Substitutions in a nanobody directed at a plasmid stabilization protein

The starting design was a nanobody modelled against a plasmid stabilization system protein from Pseudonocardiaceae. It lay across a helical face of the target, with its CDR3 loop reaching a neighbouring strand.

Target sequence: MGYTLDVDPDARAQIRALPPEGAIALVEAFEVLSLVPERGEPANARNPTGGLYHLPFGDGRGLITYLLLTTQGRVDVLVVTRVSFEQHPVA

Starting nanobody: QVQLVESGGGLVQAGGSLRLSCAASGSIDGLSIEGWYRQAPGKQRELVAAIYRDNGGFYADSVKGRFTISRDNAKNTVYLQMNSLKPGDTAVYYCNLLQISRRAADDYWGQGTQVTVSS

Predicted starting complex, target first:
């Protein structure tokens, strides 16, 4: 049983702007969100039932902010923030 | 809904070549990230090559210079040309498509095609 992912238009624009290495790292991250979104970090550790979470991706060089809607079986991806991604040399 | 059908796997001698195909059926709309992954027995699945938009190409270090990913938009098909194959390339190869449409993200995987490289 997996979660349906809804992607906010602002998050989609942020994904579009990622370099290829960053965009490719989202494949694994979105699998986590669709299967086990509870593995993310609650946005407020003192109120973890608030439903807002962060998931680091790309070895911590990016961060997904999302809303976990457990009763609806849905994850709303709200923000995709890049910290740093480099273009790798072609061999 | 999208379905991915892989083809082109098989048994090949070291130094040989294979071309894998991943044909996508169904409606593909929006931003997509497409790639090939492989999994050898007892190992974790690893990225081989990926293509992102019209300018993206990414390769694992172990295949750079030997493998080429390409896309035929008219056929909705992604190819992996594998040259100078080595026994270490033996694995099940999976194609993947992550589609990010206006309000949805959908992740599709093929069933896998076996590539075996004999020495």
């Amino acid at each position: 049983m997996g979660y349906t992912l809804d992607v906010d238009p602002d998050a989609r624009a942020q994904i579009r702007a990622l370099p290829p290495e960053g965009a490719i790292a989202l494949v694994e991250a979105f699998e986590v969100l669709s299967l086990v979104p509870e593995r993310g970090e609650p946005a407020n550790a003192r109120n973890p039932t608030g439903g807002l979470y962060h998931l680091p991706f790309g070895d911590g060089r990016g961060l997904i902010t999302y809303l976990l809607l457990t009763t609806q079986g849905r994850v709303d991806v709200l923000v995709v923030t890049r910290v740093s991604f480099e273009q790798h040399p072609v061999a | 809904q999208v379905q991915l059908v892989e083809s082109g796997g098989g048994l090949v001698q070291a130094g040989g070549s294979l071309r894998l195909s991943c044909a996508a059926s169904g409606s593909i709309d929006g931003l997509s990230i497409e790639g090939w992954y492989r999994q050898a027995p007892g190992k974790q699945r690893e990225l081989v090559a990926a293509i992102y938009r019209d300018n993206g190409g990414f390769y694992a270090d172990s295949v750079k210079g030997r493998f080429t990913i390409s896309r035929d938009n008219a056929k909705n098909t992604v190819y992996l040309q594998m040259n100078s194959l080595k026994p270490g390339d033996t694995a099940v190869y999976y194609c993947n498509l992550l589609q990010i449409s206006r309000r949805a993200a959908d992740d599709y995987w093929g069933q896998g095609t076996q590539v075996t490289v004999s020495s």

Residues are numbered sequentially along each chain, not by an antibody scheme. CDR1 and CDR2 covered the target from Arg12 to Ile24, CDR3 spanned the surface between Leu5 and Phe30, and framework residues met Ile24 and Glu31. All structures and binding outcomes here were predicted by a computer model, not measured.

Trial 1 made L98M in CDR3, where the leucine rested against the target's Leu26, Val27 and Phe30. Predicted affinity fell sharply. The model could not place the variant with confidence, so no contacts explained the loss, though a longer, more flexible methionine may have fitted this hydrophobic patch poorly.

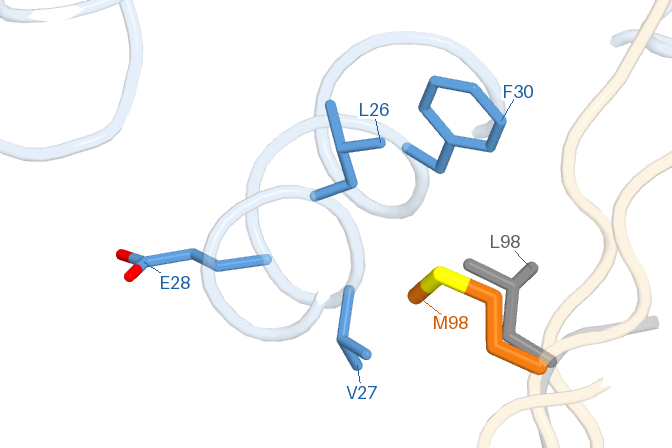
L98M overlaid on the starting pose, with the old side chain gray, the new one orange, and target residues Leu26, Val27, Glu28 and Phe30 blue. The close-ups each come from a single predicted structure, whose polar contacts are dashed; the text goes by what most predictions agree on, which may be fewer bonds.

Trial 2 combined L31Y, L98I, I100L and R103Y. Besides Leu98, this replaced Leu31, which touched the target's Arg12, Ile15 and Arg16; Ile100, which lay among Val7, Arg12, Ile15 and Phe30; and Arg103, which formed a salt bridge with Asp6. Computed binding went far down. No reliable pose emerged, and the loss could not be assigned to any one substitution.

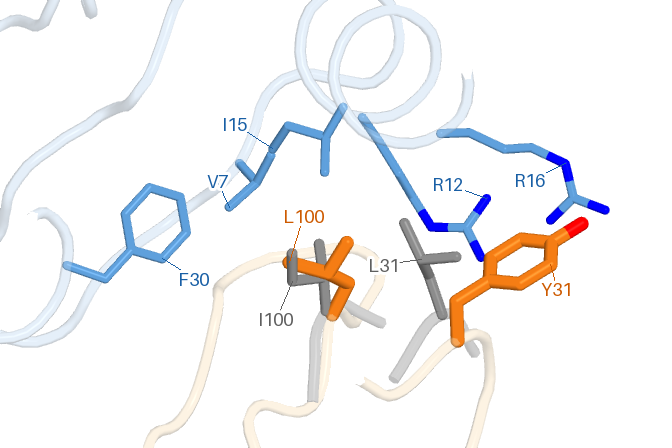
I100L and L31Y overlaid on the starting pose beside target Val7, Arg12, Ile15, Arg16 and Phe30.

Trial 3 introduced Y52F in CDR2. The tyrosine hydrogen-bonded to the target backbone at Ile15 and Arg16 and leaned on Pro20 and Ala23. The substitution was predicted to weaken binding greatly, and the nanobody's placement became uncertain. Phenylalanine lacks the tyrosine hydroxyl, so those hydrogen bonds probably mattered in the starting design.

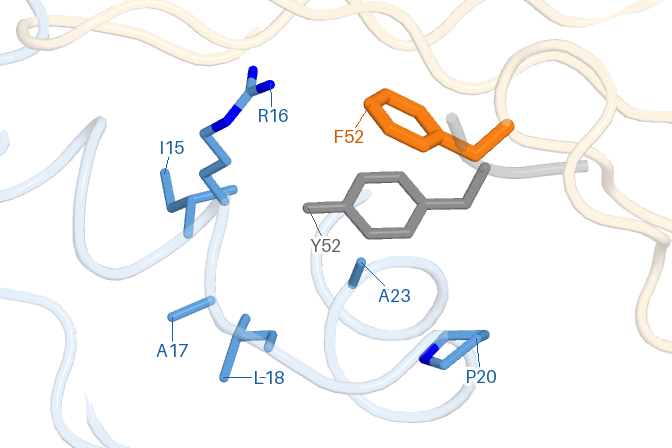
Y52F overlaid on the starting pose near target Ile15, Arg16, Pro20 and Ala23.

Trial 4 made D107F in CDR3, replacing an aspartate that sat close to the target's Glu31. Predicted affinity rose substantially, and this variant became the working design. Phe107 packed against the target's Val27, Phe30 and Glu31. Elsewhere, the binder's Ile33 gained contact with Val27, while its Leu47 lost Ile24. The substitution likely did two useful things, removing repulsion between negative charges and covering hydrophobic surface with an aromatic ring.

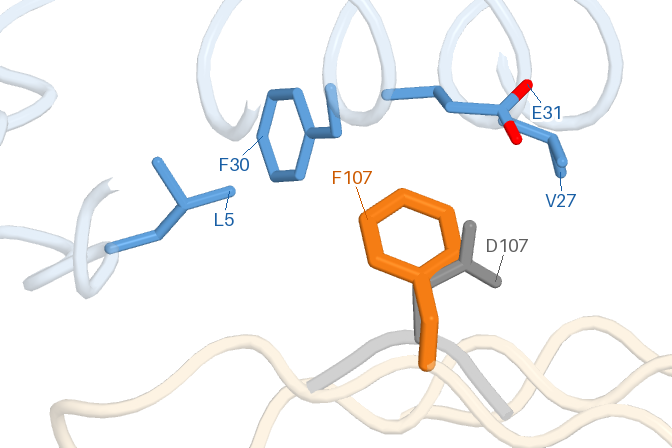
D107F with target Leu5, Val27, Phe30 and Glu31.

Trial 5 brought together L31F, I33V, S101T and A105G. Leu31 lay on the target's Arg12, Ile15 and Arg16, and Ile33 on Ala23, Ile24 and Val27. Ser101 made a backbone hydrogen bond to Arg12, while Ala105 paired with the backbone of Leu5 and touched Leu5 and Phe30. By the model, the variant was much less likely to bind. Val33 and Thr101 kept their partners, but Phe31 lost Arg12, and Gly105 retained only the backbone pairing. Lost packing at 31 or 105 was a plausible cause, though neither was isolated.

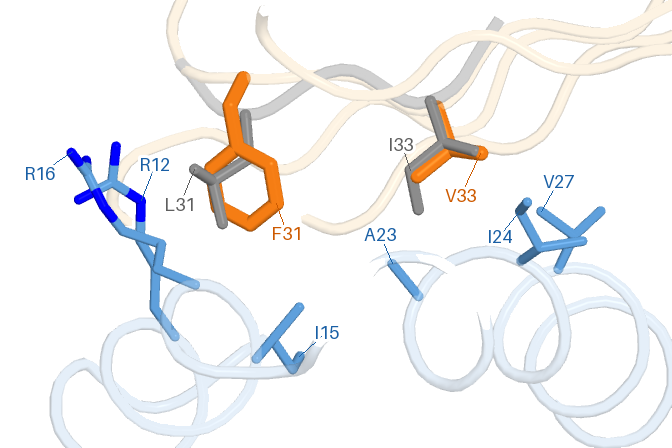
I33V and L31F with target Arg12, Ile15, Arg16, Ala23, Ile24 and Val27.

Trial 6 tested A104R, at an alanine that only grazed the target's Leu5 and Val7. Computed binding stayed about level, and the alanine was kept. The arginine brushed the same residues and Thr4, suggesting that this position had room for a long side chain but little for it to grip.

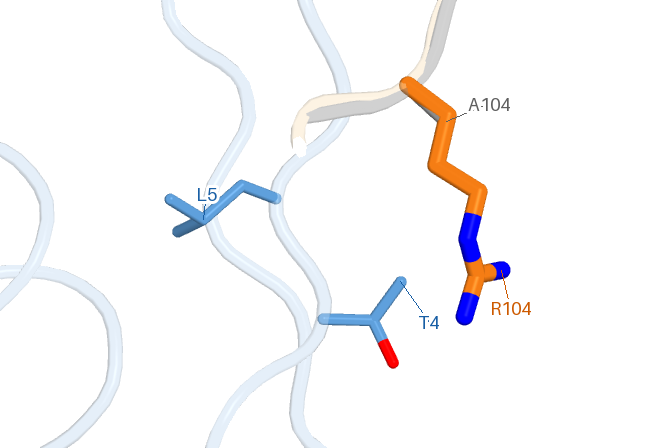
A104R beside target Thr4 and Leu5.

Trial 7 paired Y52F with G56R. Tyr52 still bonded to the target backbone at Ile15 and Arg16, whereas Gly56 had no consistent partner. The pair was predicted to diminish binding. Phe52 lay against the target's Pro20, Ala23 and Ile24 without the hydrogen bonds, Arg56 scarcely reached Pro20, and the binder's Ile33 lost Ile24. The arginine apparently supplied too little here to offset the missing hydroxyl.

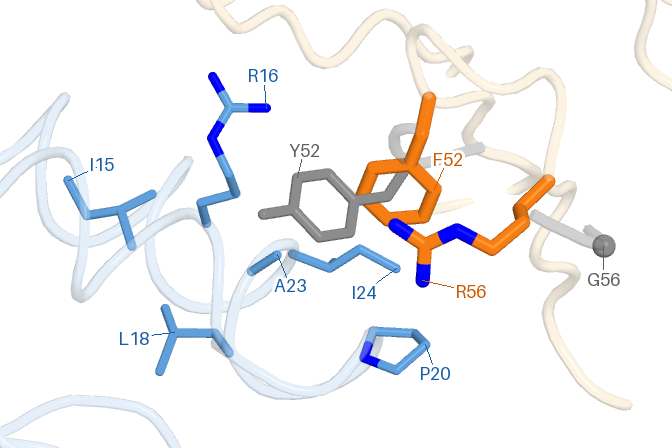
Y52F and G56R with target Ile15, Arg16, Pro20, Ala23 and Ile24.

Trial 8 made L98I alone, where the leucine now touched the target's Val27 and Phe30. Predicted affinity fell steeply. Ile98 kept only Val27, and the binder's Phe107 gave up Val27 and Glu31 while gaining Leu5. Isoleucine is the same size as leucine but branches nearer the backbone, so shape seemed to matter both for this residue and for its neighbour's packing.

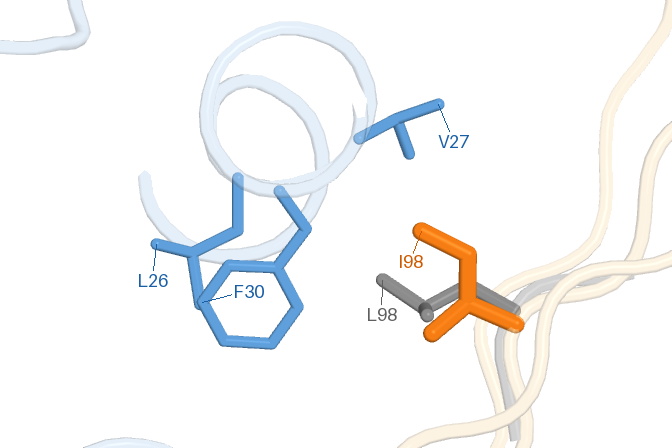
L98I with target Leu26, Val27 and Phe30.

Trial 9, L31N, replaced the leucine lying across the target's Arg12, Ile15 and Arg16. Computed binding went down a long way. Asn31 made only glancing contact with Arg16, although the binder's Leu98 regained Leu26. Arginine has a hydrocarbon stem beneath its charged tip, and a small polar amide probably covered those stems and Ile15 less well than leucine.

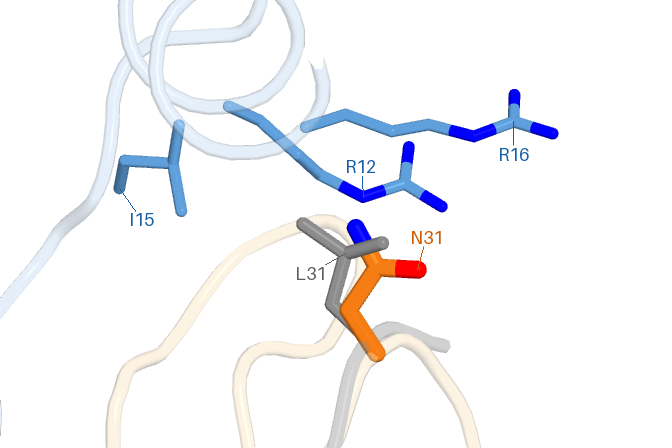
L31N with target Arg12, Ile15 and Arg16.

Trial 10 joined Y52F to I100D, changing the tyrosine bonded to the target backbone and the isoleucine seated against Val7, Arg12 and Ile15. The model judged this variant far less likely to bind and gave it no dependable pose. Burying a carboxylate among hydrophobic residues may have been costly, but that effect could not be separated from loss of the hydroxyl.

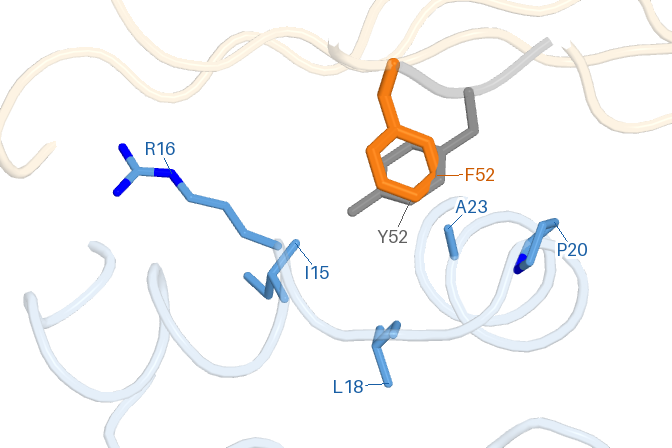
Y52F with target Ile15, Arg16, Leu18, Pro20 and Ala23.

Trial 11 altered CDR1 with L31G and I33D. Leu31 covered the target's Arg12, Ile15 and Arg16, and Ile33 covered Ala23, Ile24 and Val27. Together the substitutions were predicted to weaken binding severely. Without a trustworthy structure, the explanation rested on chemistry: glycine offers no side chain for packing, and aspartate was probably ill suited to a nonpolar patch.

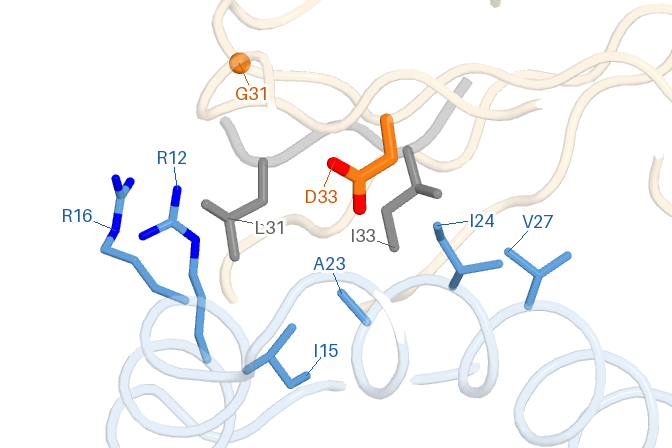
I33D and L31G overlaid on the working design's pose near target Arg12, Ile15, Arg16, Ala23, Ile24 and Val27.

Trial 12 combined Y52F with F58D. Tyr52 held its hydrogen bonds to the target backbone, and Phe58 rested on the target's Ile24. Computed binding went up, and both substitutions entered the working design. Phe52 packed against Arg16, Pro20 and Ala23, while Asp58 still touched Ile24. These contacts did not readily explain the gain. Since Y52F alone had been costly in the starting design, its effect appeared to depend on the surrounding sequence.

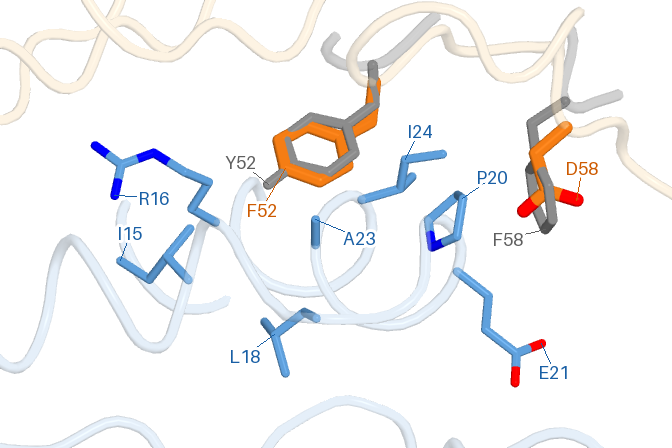
Y52F and F58D with target Arg16, Pro20, Glu21, Ala23 and Ile24.

Trial 13 made L31Y and R103M. Leu31 remained on the target's Arg12, Ile15 and Arg16, while Arg103 formed a salt bridge with Asp6 and paired with the backbone of Val7. Predicted affinity fell heavily, and the model settled on no convincing arrangement. Methionine cannot make the salt bridge, and tyrosine may have been too bulky at 31, so either could have contributed.

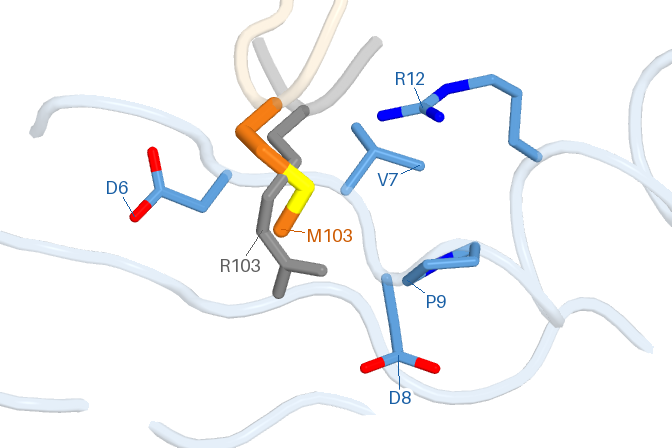
R103M with target Asp6, Val7, Asp8, Pro9 and Arg12.

Trial 14 introduced A50L and N96I. Ala50 sat against the target's Ile24, and Asn96 lightly touched Val27. Binding was predicted to weaken greatly. Leu50 reached both Ile24 and Val27, Ile96 remained marginal, and the binder's Phe52 and Ile100 picked up Ile24 and Phe30, respectively. The added contacts did not account for the result, although crowding by the larger residue at 50 was one possibility.

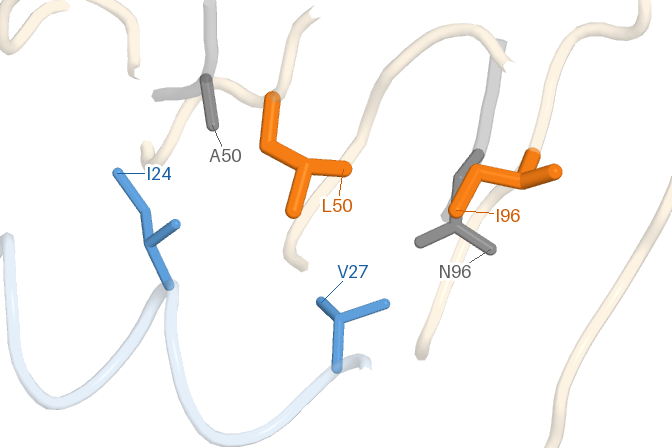
A50L and N96I with target Ile24 and Val27.

Trial 15 tested L31D, again at the leucine spanning the target's Arg12, Ile15 and Arg16. Computed binding went down. Asp31 formed salt bridges with both arginines and still lay against Arg16, but the packing on Arg12 and Ile15 was gone. Charged groups must shed water to pair, and here the pairing apparently did not repay the lost hydrophobic contact.

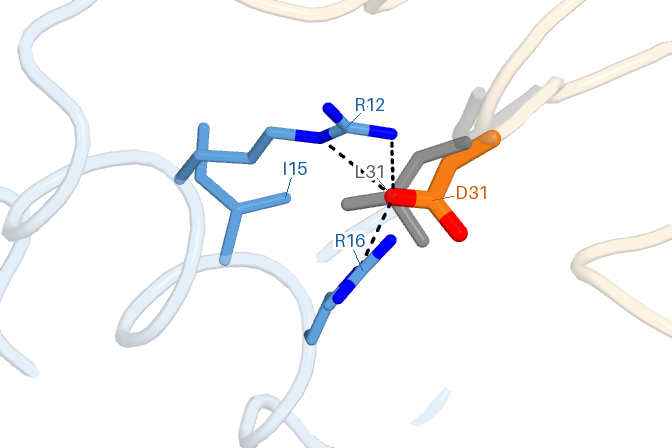
L31D with target Arg12, Ile15 and Arg16.

Trial 16 combined L31D, G56R, D58G and I100F. Beforehand, Leu31 covered the target's Arg12, Ile15 and Arg16, Gly56 had no lasting contact, Asp58 touched Ile24, and Ile100 lay against Val7, Arg12 and Ile15 with a backbone hydrogen bond to Arg12. Predicted affinity rose, and all four substitutions were carried into the working design.

Asp31 now both packed against and formed salt bridges with the target's Arg12 and Arg16. Arg56 hydrogen-bonded to the backbone of Arg16 and Leu18 and rested on Pro20, Gly58 only skimmed the surface, and Phe100 extended the packing to Phe30. Elsewhere, the binder's Asp29 gained a salt bridge to Arg12, its Tyr37 met Val27, and its Ile33 traded Ile24 for Leu26, while its Arg53 and Asn55 let go of Arg16 and Pro20, respectively. Perhaps the larger ring at 100 made up for hydrophobic contact surrendered at 31, while Arg56 took on a role like that of the former Tyr52. No substitution could be credited alone.

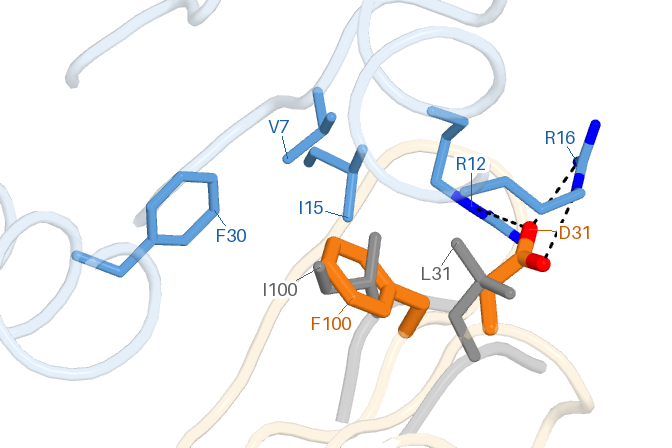
I100F and L31D with target Val7, Arg12, Ile15, Arg16 and Phe30.

Trial 17 made R53S and A104R. Arg53 no longer had a stable partner, and Ala104 just brushed the target's Leu5. Predicted affinity was essentially unchanged, so the working design stood. Ser53 stayed out of contact and Arg104 grazed Thr4 and Leu5, consistent with both side chains lying at the margin of the interface.

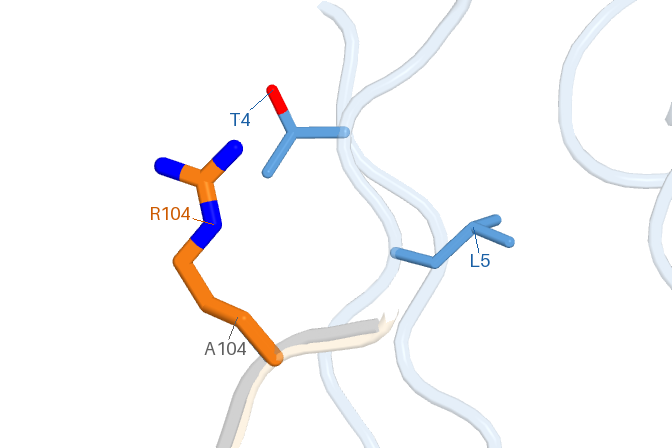
A104R near target Thr4 and Leu5.

Trial 18 paired G57T with F107G. Gly57 made slight contact with the target's Pro20, and Phe107 lay on Phe30 and Glu31. By the model, binding became far less likely. Thr57 remained peripheral, while Gly107 had no sustained contact. The binder's Trp109 gained a hydrogen bond to Glu31, but its Asp29 lost the salt bridge to Arg12, and its Asp31 and Ile33 lost packing on Arg12 and Leu26, respectively. Removing the ring was the likelier cause, given trial 4, though it was not tested separately.

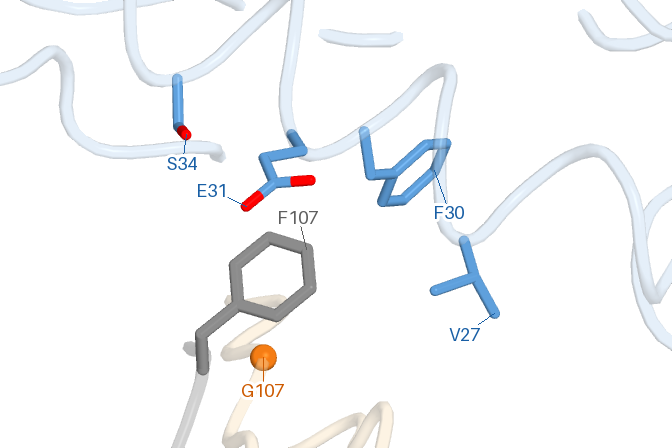
F107G with target Val27, Phe30, Glu31 and Ser34.

The best design overall came from trial 16. It carried L31D, Y52F, G56R, F58G, I100F and D107F relative to the start, had a confidently modelled interface, and was predicted to bind far better.

Final nanobody: QVQLVESGGGLVQAGGSLRLSCAASGSIDGDSIEGWYRQAPGKQRELVAAIFRDNRGGYADSVKGRFTISRDNAKNTVYLQMNSLKPGDTAVYYCNLLQFSRRAADFYWGQGTQVTVSS

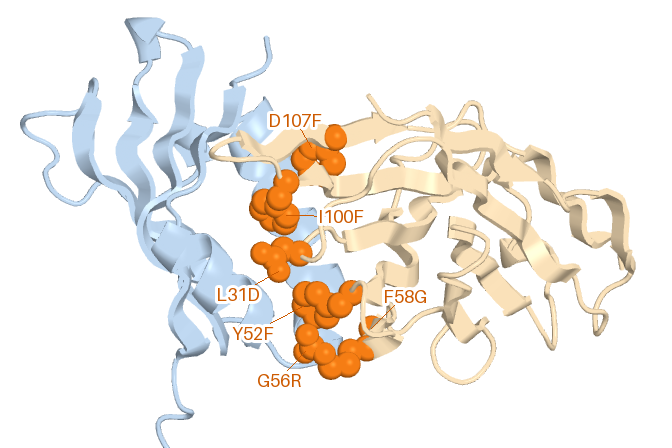
The final complex, with the target pale blue, the binder pale orange and side chains that differ from the start as orange spheres.

Against this target, the predictions favored hydrophobic cover for the helix bearing Ala23, Ile24, Val27 and Phe30. On the binder, that meant isoleucine at 33, leucine rather than methionine or isoleucine at 98, and phenylalanine at 107, the only gain traced to a single substitution. Alanines at 50 and 105 completed the packing, and a large hydrophobic residue at 100 reached the target's Val7 and Ile15. Around this core, the best design matched charges: its Asp29 and Asp31 faced the target's Arg12 and Arg16 patch, its Arg103 met Asp6, and its Arg45 met Glu31. Binder residues 103 and 105 also paired with the backbone of the target's strand.

Some preferences were conditional. Binder position 31 favored leucine until aspartate arrived together with Arg56, Gly58 and Phe100, and phenylalanine at 52 was accepted only alongside a substitution at 58. The predictions argued against an acid beside the target's Glu31 and against asparagine at binder position 31. Less certainly, because the substitutions came in groups, they also disfavored aspartate at 33 or 100, aromatic rings at 31, extra bulk at 50, and glycine in place of the packing side chains at 31, 105 or 107.